Biochemist: What are the two sequences?

Structural biologist: The target is the large ribosomal subunit protein uL16c from Barbarea verna: MLSPKRTRFRKQHRGRLKGISSRGNRICFGRYALQTLEPAWITSRQIEAGRRAMTRNVRRGGKIWVRIFPDKPVTVRPAETRMGSGKGSPEYWVAVVKPGKILYEMGGVPENIARKAISIAASKMPIKTQFIISE

The starting binder is a nanobody: QVQLVESGGGLVQAGGSLRLSCGASGTGFSVIVMGWYRQASGKQRELVASIFIGGDAFYADSVKGRFTISRDNAKNTVYLQMNSLKPEDTAVYYCKAQIRTSTGLEDYWGQGTQVTVSS

A model of the two together, with the target as the first chain:
């Protein structure tokens, strides 16, 4: 039997996508969030660093949602040096963010713990961000 | 190696205009995001305006409607047209760029250019 935690996360994630804002600039899942204040490309490595920081600091009972996915491949060689219509193999992946994008959400913890965890995640980002609370 | 060079700062009367430019020099890179930050005496550096390589622009609320950011991708240059200047716009203006190189994404800063708006 698969872990109930992993199985439930996958099912719930798919089933809850209907209610998520397509712009991703509003809190949808948790009580607390990390929001961007600047535009940038954010690498998959930076996203994972923030997730790890939050997981390490949330402990038992807390829940983390990662609202950003690095769906844009980045190649080493500029397009003008390629032959044909294809692009080269991706070297890394990025997410394109605009100001106001929610990066992470957190719930099931007191505010002081969320602030600490989210501030550490913020330190992994290449841009200024802010801590916000769902109304 | 990438260098950012700002120009266009100076002294101007309130209500006047200035145009800043920032060029990224070098080879083997792509400019992803360029923007202008400012730091007034005794204050923290703040974002003024930023623009993606694709042309999407973003502004601080304090400058919306007065400042316009634009870019010339062929020259790797960004411009900030500052209109209806106010004394509170007085600051050192810094160019910042997120640049893709063969080793990844890196941030570069210019040395800054002074803008002074007299009342």
């Amino acid at each position: 039997m698969l872990s109930p935690k992993r199985t439930r996360f996958r099912k719930q994630h798919r089933g809850r996508l209907k209610g998520i804002s397509s712009r991703g600039n509003r809190i949808c899942f948790g009580r607390y969030a990390l929001q961007t204040l600047e535009p940038a490309w954010i690498t998959s490595r930076q996203i994972e660093a923030g997730r790890r920081a939050m997981t390490r600091n949330v402990r038992r009972g807390g829940k983390i949602w990662v609202r950003i996915f690095p769906d844009k491949p980045v190649t080493v060689r500029p397009a003008e040096t390629r032959m044909g219509s294809g692009k080269g193999s991706p070297e890394y992946w990025v997410a394109v963010v605009k100001p106001g994008k929610i990066l992470y959400e957190m719930g099931g913890v007191p505010e002081n713990i969320a602030r600490k965890a989210i501030s550490i995640a913020a330190s992994k980002m290449p841009i200024k961000t802010q801590f916000i609370i769902s109304e | 190696q990438v260098q950012l060079v700002e120009s266009g700062g100076g002294l101007v009367q309130a209500g006047g205009s200035l145009r800043l430019s920032c060029g990224a020099s070098g080879t083997g890179f792509s400019v992803i995001v360029m923007g202008w930050y400012r730091q007034a005496s005794g204050k923290q550096r703040e974002l003024v305006a930023s623009i993606f390589i694709g042309g999407d622009a973003f502004y601080a609320d304090s400058v919306k409607g007065r400042f316009t950011i634009s870019r010339d991708n062929a020259k790797n240059t960004v411009y900030l047209q500052m209109n209806s200047l106010k004394p509170e716009d007085t600051a050192v203006y810094y160019c910042k760029a997120q640049i893709r190189t063969s080793t990844g994404l890196e941030d570069y800063w210019g040395q800054g250019t002074q803008v002074t708006v007299s009342s």

Numbering runs sequentially along each chain, without an antibody scheme. Every structure and outcome here is computed rather than measured.

Biochemist: Where does the nanobody sit?

Structural biologist: It covers the target's Glu38, Pro39, Ala40 and Trp41, reaching Val74 and Tyr92 with CDR3, Val96 and Lys98 with CDR2, and Lys128 with its framework.

Biochemist: What about threonine in place of Val33 and leucine in place of Ser102? In CDR1, Val33 rests on the target's Pro39, while Ser102 in CDR3 has no stable partner.

Structural biologist: The pair is predicted to diminish binding. Leu102 reaches the target's Pro78, but Thr33 only grazes Pro39 and Ala40. A polar hydroxyl may suit that nonpolar patch poorly.

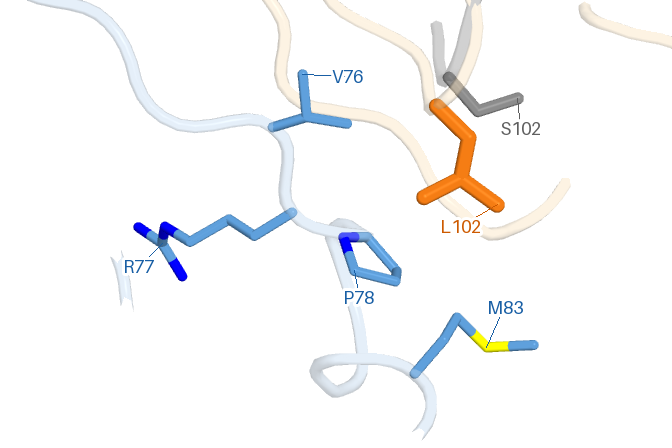
Leucine in place of Ser102 near the target's Val76 and Pro78, with the old side chain gray, the new one orange and target residues blue. In every panel, a dashed line is a polar contact in that particular model; a bond that most other predictions lack is treated as absent in the text.

Biochemist: And leucine in place of Val33, with proline in place of Arg100, a CDR3 residue lying against the target's Val74?

Structural biologist: The predicted effect is positive, making this the best design so far. Leu33 keeps the Pro39 contact, and Pro100 touches little. The binder's Lys96 loses its salt bridge to the target's Glu38, but its Thr101 and Gly104 gain backbone hydrogen bonds to the target's Tyr92. Proline may stiffen the loop in a useful shape.

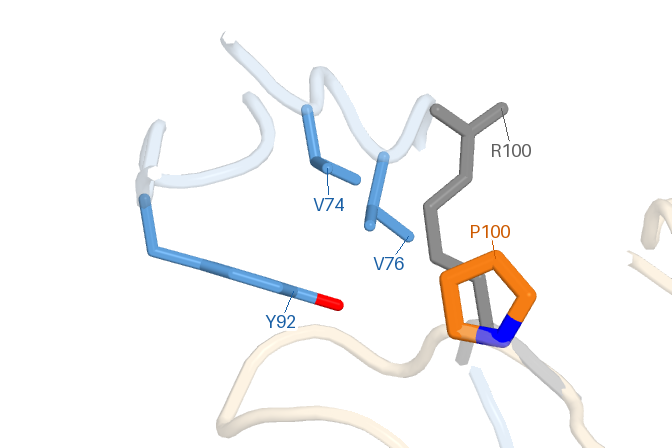
Proline in place of Arg100 near the target's Val74, Val76 and Tyr92, with the old binder laid onto the new pose.

Biochemist: Building on that, take methionine in place of Phe52 and isoleucine in place of Tyr108. Phe52, in CDR2, contacts the target's Pro39, Ala40, Trp41 and Val96; Tyr108, in CDR3, has no regular contact.

Structural biologist: This variant is less likely to bind, by the model. Ile108 finds no partner either, and Met52 retains only Pro39 and Ala40. A flexible chain probably covers this surface less well than a ring.

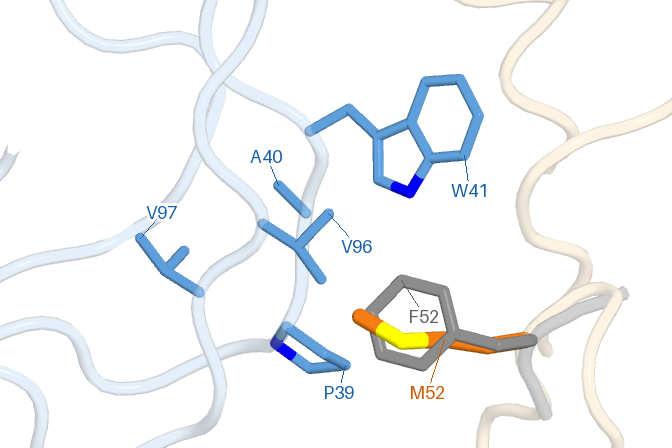
Methionine in place of Phe52 beside the target's Pro39, Ala40, Trp41 and Val96.

Biochemist: How about asparagine in place of Ser50 and serine in place of Gly104? Ser50, in CDR2, brushes the target's Pro39, and Gly104 bonds to Tyr92.

Structural biologist: They are predicted to diminish binding sharply. Asn50 presses on Pro39 and Ser104 keeps the backbone bond, but the binder's Gln98 stops packing against the target's Trp41. Either larger residue might displace CDR3.

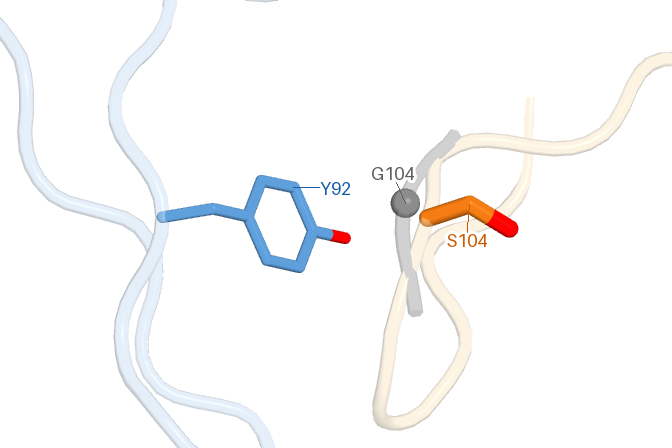
Serine in place of Gly104 beside the target's Tyr92.

Biochemist: What of glutamate in place of Asp56 and aspartate in place of Ser102? Asp56, in CDR2, now just skims the target's Lys98, as Ser102 does Val76 and Tyr92.

Structural biologist: Predicted binding is about unchanged. The longer Glu56 forms a salt bridge with Lys98, while Asp102 only brushes Val76. The bridge may add little, or the aspartate may offset it.

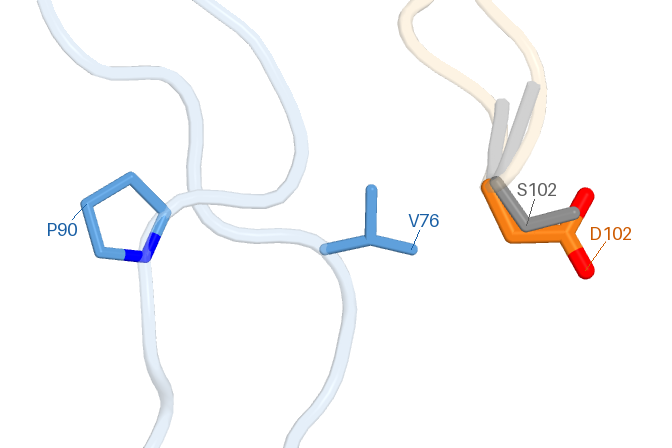
Aspartate in place of Ser102 near the target's Val76 and Pro90.

Biochemist: From those same contacts, suppose we put tyrosine in place of Phe52 and glutamate in place of Ser102.

Structural biologist: The predicted effect is negative. Tyr52 keeps the ring's packing and adds hydrogen bonds to the target's backbone at Ala40 and Val97, while Glu102 grazes Val76. Burying a hydroxyl or placing a charge near valine could cost more than the bonds return.

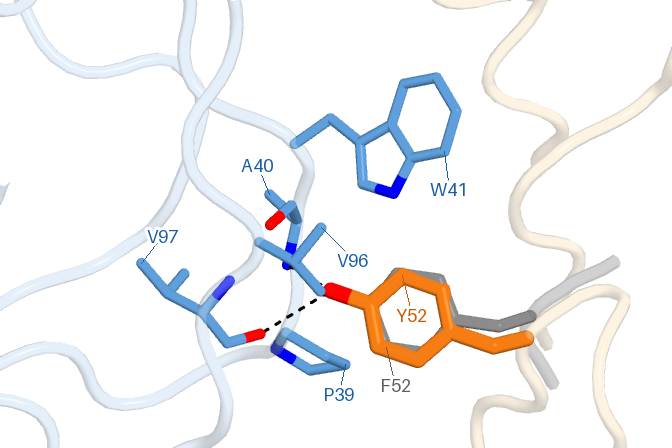
Tyrosine in place of Phe52 among the target's Pro39, Ala40, Trp41, Val96 and Val97.

Biochemist: And glutamate in place of Asp56, by the target's Lys98, with valine in place of Leu105? That CDR3 leucine lies against the target's Trp41, Thr43 and Tyr92.

Structural biologist: This combination is predicted to boost binding and becomes the best design so far. Glu56 makes its salt bridge, and Val105 keeps the leucine's partners. The compact valine may fit more comfortably, though neither mutation appears alone.

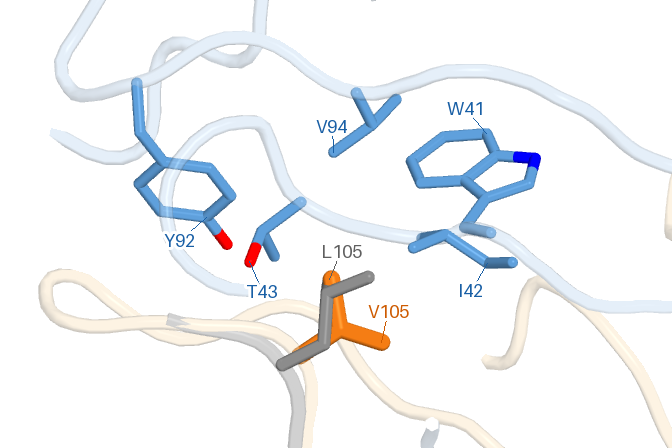
Valine in place of Leu105 against the target's Trp41, Thr43 and Tyr92.

Biochemist: Now consider isoleucine in place of Phe52 and serine in place of Thr101. Here Phe52 covers the target's Pro39, Ala40 and Val96, and Thr101 bonds to Tyr92.

Structural biologist: By the model, this variant is far less likely to bind. No reliable pose emerges, so contacts cannot explain it, although losing the ring is a plausible cause.

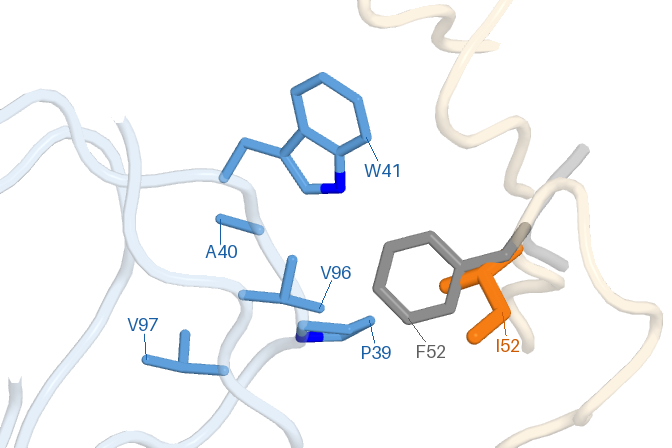
Isoleucine in place of Phe52, with the target's Pro39, Ala40, Trp41 and Val96.

Biochemist: What about isoleucine in place of Thr101 and arginine in place of Thr103, its CDR3 neighbor at the edge of the target's Tyr92?

Structural biologist: The predicted effect is roughly neutral. Ile101 preserves the hydrogen bond, presumably because it comes from the backbone, and Arg103 remains peripheral.

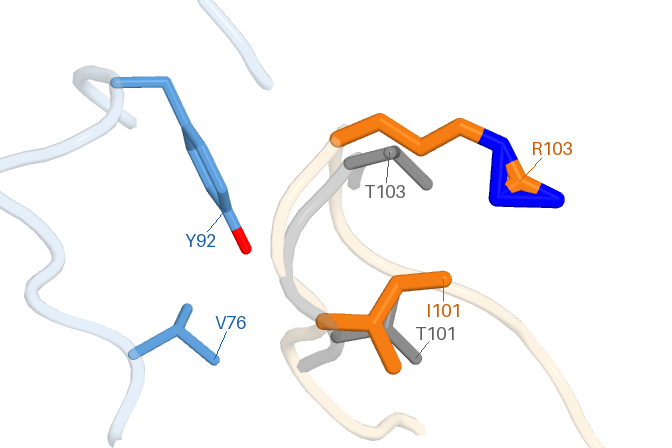
Isoleucine in place of Thr101 and arginine in place of Thr103 near the target's Val76 and Tyr92.

Biochemist: Take leucine in place of Ile32 and methionine in place of Gln98. From CDR1 and CDR3 respectively, both touch the target's Trp41, and Gln98 hydrogen-bonds to its backbone.

Structural biologist: Together they are predicted to diminish binding. Leu32 stays on Trp41, but Met98 contacts only Ala40. Methionine lacks glutamine's amide, so the missing bond is the likely cost.

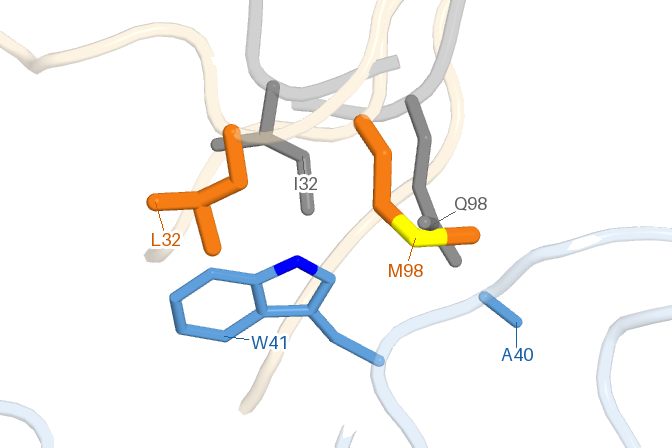
Methionine in place of Gln98 and leucine in place of Ile32 beside the target's Ala40 and Trp41.

Biochemist: And phenylalanine in place of Leu33, on the target's Pro39, with arginine in place of Thr101, bonded to Tyr92?

Structural biologist: The predicted effect is strongly negative. Both contacts survive, but the binder's Glu56 and Gln98 lose their packing on the target's Lys98 and Trp41, respectively. The extra bulk may push neighbors away.

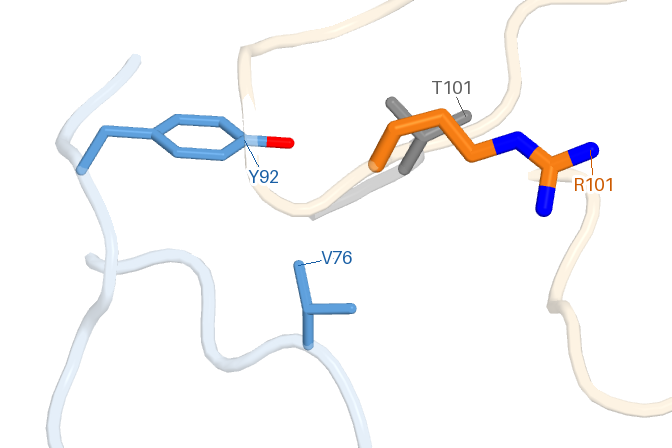
Arginine in place of Thr101 near the target's Val76 and Tyr92.

Biochemist: How about alanine in place of Ser30 and arginine in place of Pro100? Ser30, in CDR1, makes no lasting contact, while Pro100 now leans on the target's Trp41.

Structural biologist: This variant is much less likely to bind, by the model. Ala30 stays unengaged, Arg100 returns to the target's Val74, and the binder's Thr101 loses its bond to Tyr92. That supports the idea that proline shapes the loop.

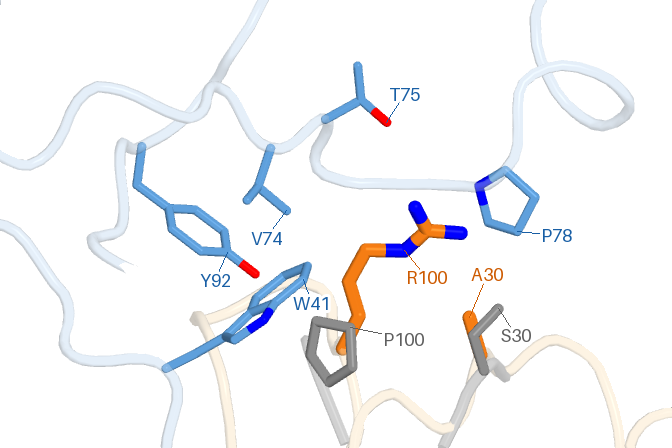
Arginine in place of Pro100 and alanine in place of Ser30, with the target's Trp41, Val74 and Tyr92.

Biochemist: In CDR1, what of lysine in place of Gly28, which has no steady partner, and valine in place of Ile32, on the target's Trp41?

Structural biologist: These are predicted to boost binding, giving a new best design so far. Lys28 grazes the target's Ala79 and Glu80, and Val32 holds Trp41. The binder's Phe29 gains contact with Val76, while its Gln98 shifts its packing from Trp41 to Ala40. The smaller valine may let CDR1 settle closer, or lysine may benefit from the nearby acid.

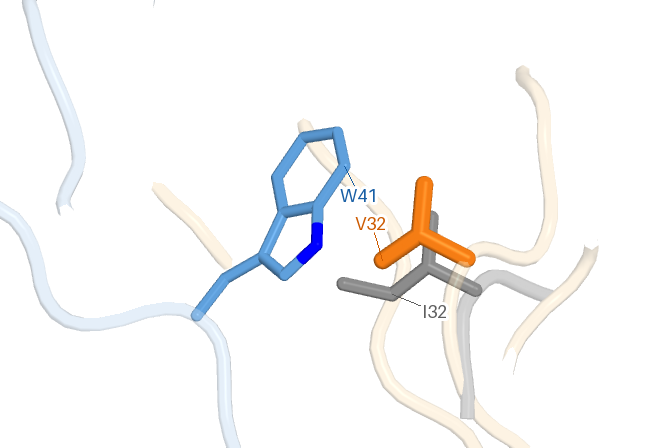
Valine in place of Ile32 against the target's Trp41.

Biochemist: From there, take glutamate in place of Gln98, bonded to the target's Trp41 backbone, and arginine in place of Ser102, which skims Val76, Glu91 and Tyr92.

Structural biologist: The predicted effect is heavily negative, with no trustworthy pose to interpret. One possibility is that glutamate buries a charge and cannot donate a hydrogen bond as glutamine can.

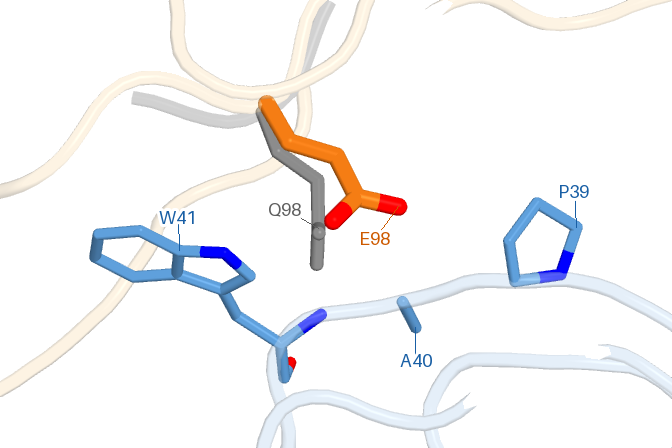
Glutamate in place of Gln98 by the target's Pro39, Ala40 and Trp41, with the variant laid onto the earlier pose.

Biochemist: And isoleucine in place of Leu33, on the target's Pro39, with proline in place of Gly104, bonded to Tyr92?

Structural biologist: They are predicted to diminish binding greatly. Ile33 touches Pro39 and Ala40, but Pro104 loses the bond, although the binder's Val105 picks one up. Proline has no backbone NH and may distort this turn.

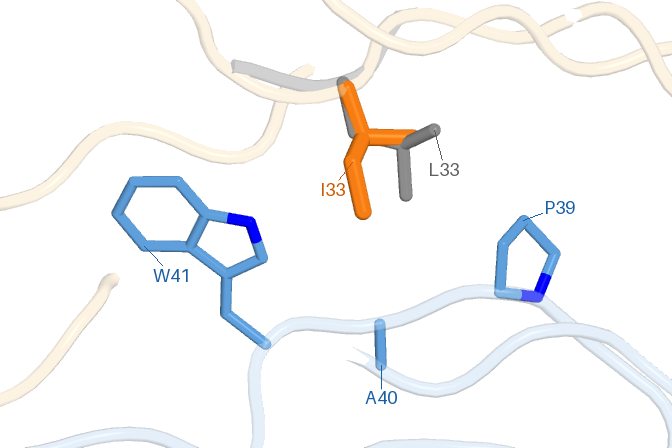
Isoleucine in place of Leu33 beside the target's Pro39, Ala40 and Trp41.

Biochemist: What about aspartate in place of Gly54 and arginine in place of Thr103? Gly54, in CDR2, has no stable contact, and Thr103 brushes the target's Arg45 and Tyr92.

Structural biologist: The model predicts essentially no change. Asp54 finds no partner and Arg103 just grazes the target's Arg45, so both probably face mostly solvent.

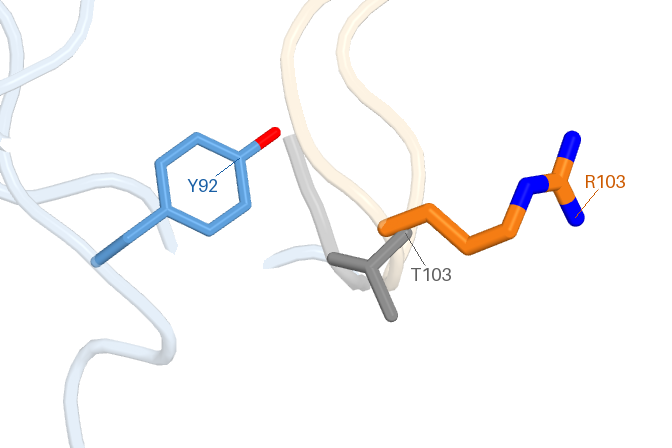
Arginine in place of Thr103 near the target's Tyr92.

Biochemist: And phenylalanine in place of Val32, on the target's Trp41, with tryptophan in place of Glu56, paired with the target's Lys98?

Structural biologist: This variant is less likely to bind, by the model. Phe32 adds the target's Val74 and Trp56 adds Pro39, but the salt bridge disappears, as does some packing by the binder's Leu33, Phe58 and Pro100. The large rings may crowd their neighbors.

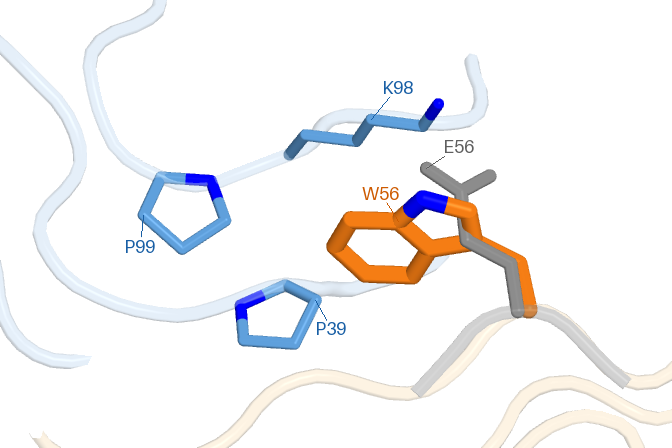
Tryptophan in place of Glu56 beside the target's Pro39, Lys98 and Pro99.

Biochemist: Which design is best overall?

Structural biologist: The one carrying Lys28, Val32, Leu33, Glu56, Pro100 and Val105. It is far more likely to bind than the starting design, by the model, and its interface is confidently predicted: QVQLVESGGGLVQAGGSLRLSCGASGTKFSVVLMGWYRQASGKQRELVASIFIGGEAFYADSVKGRFTISRDNAKNTVYLQMNSLKPEDTAVYYCKAQIPTSTGVEDYWGQGTQVTVSS

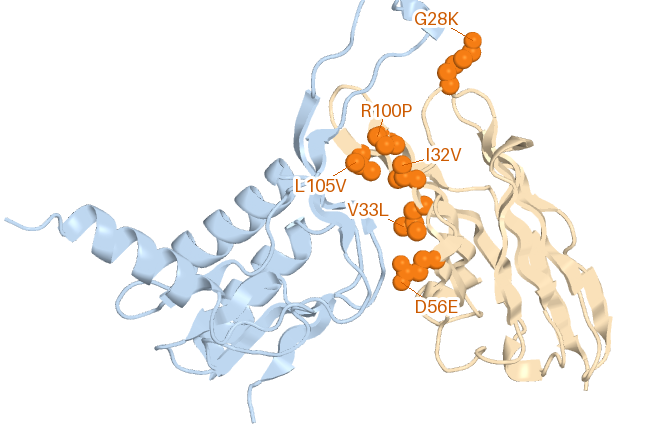
The final complex, with the target pale blue, the binder pale orange and side chains that differ from the start as orange spheres.

Biochemist: So what does this target want?

Structural biologist: The predictions favor modest nonpolar side chains at binder positions 32, 33 and 105, and phenylalanine at 52, around the target's Pro39 and Trp41. In CDR3 they favor Gln98 bonding to the Trp41 backbone, with Pro100 and Gly104 apparently presenting the loop's backbone to Tyr92. The binder's Glu56 and Phe58 meet the target's Lys98, while its framework Tyr37 and Leu47 hold Glu38.

Binder positions 54 and 103 seem tolerant. Because mutations come in pairs, individual blame is uncertain, but the predictions argue against large rings at 32 or 33, replacing Phe52, Gln98 or Gly104, and restoring arginine at 100.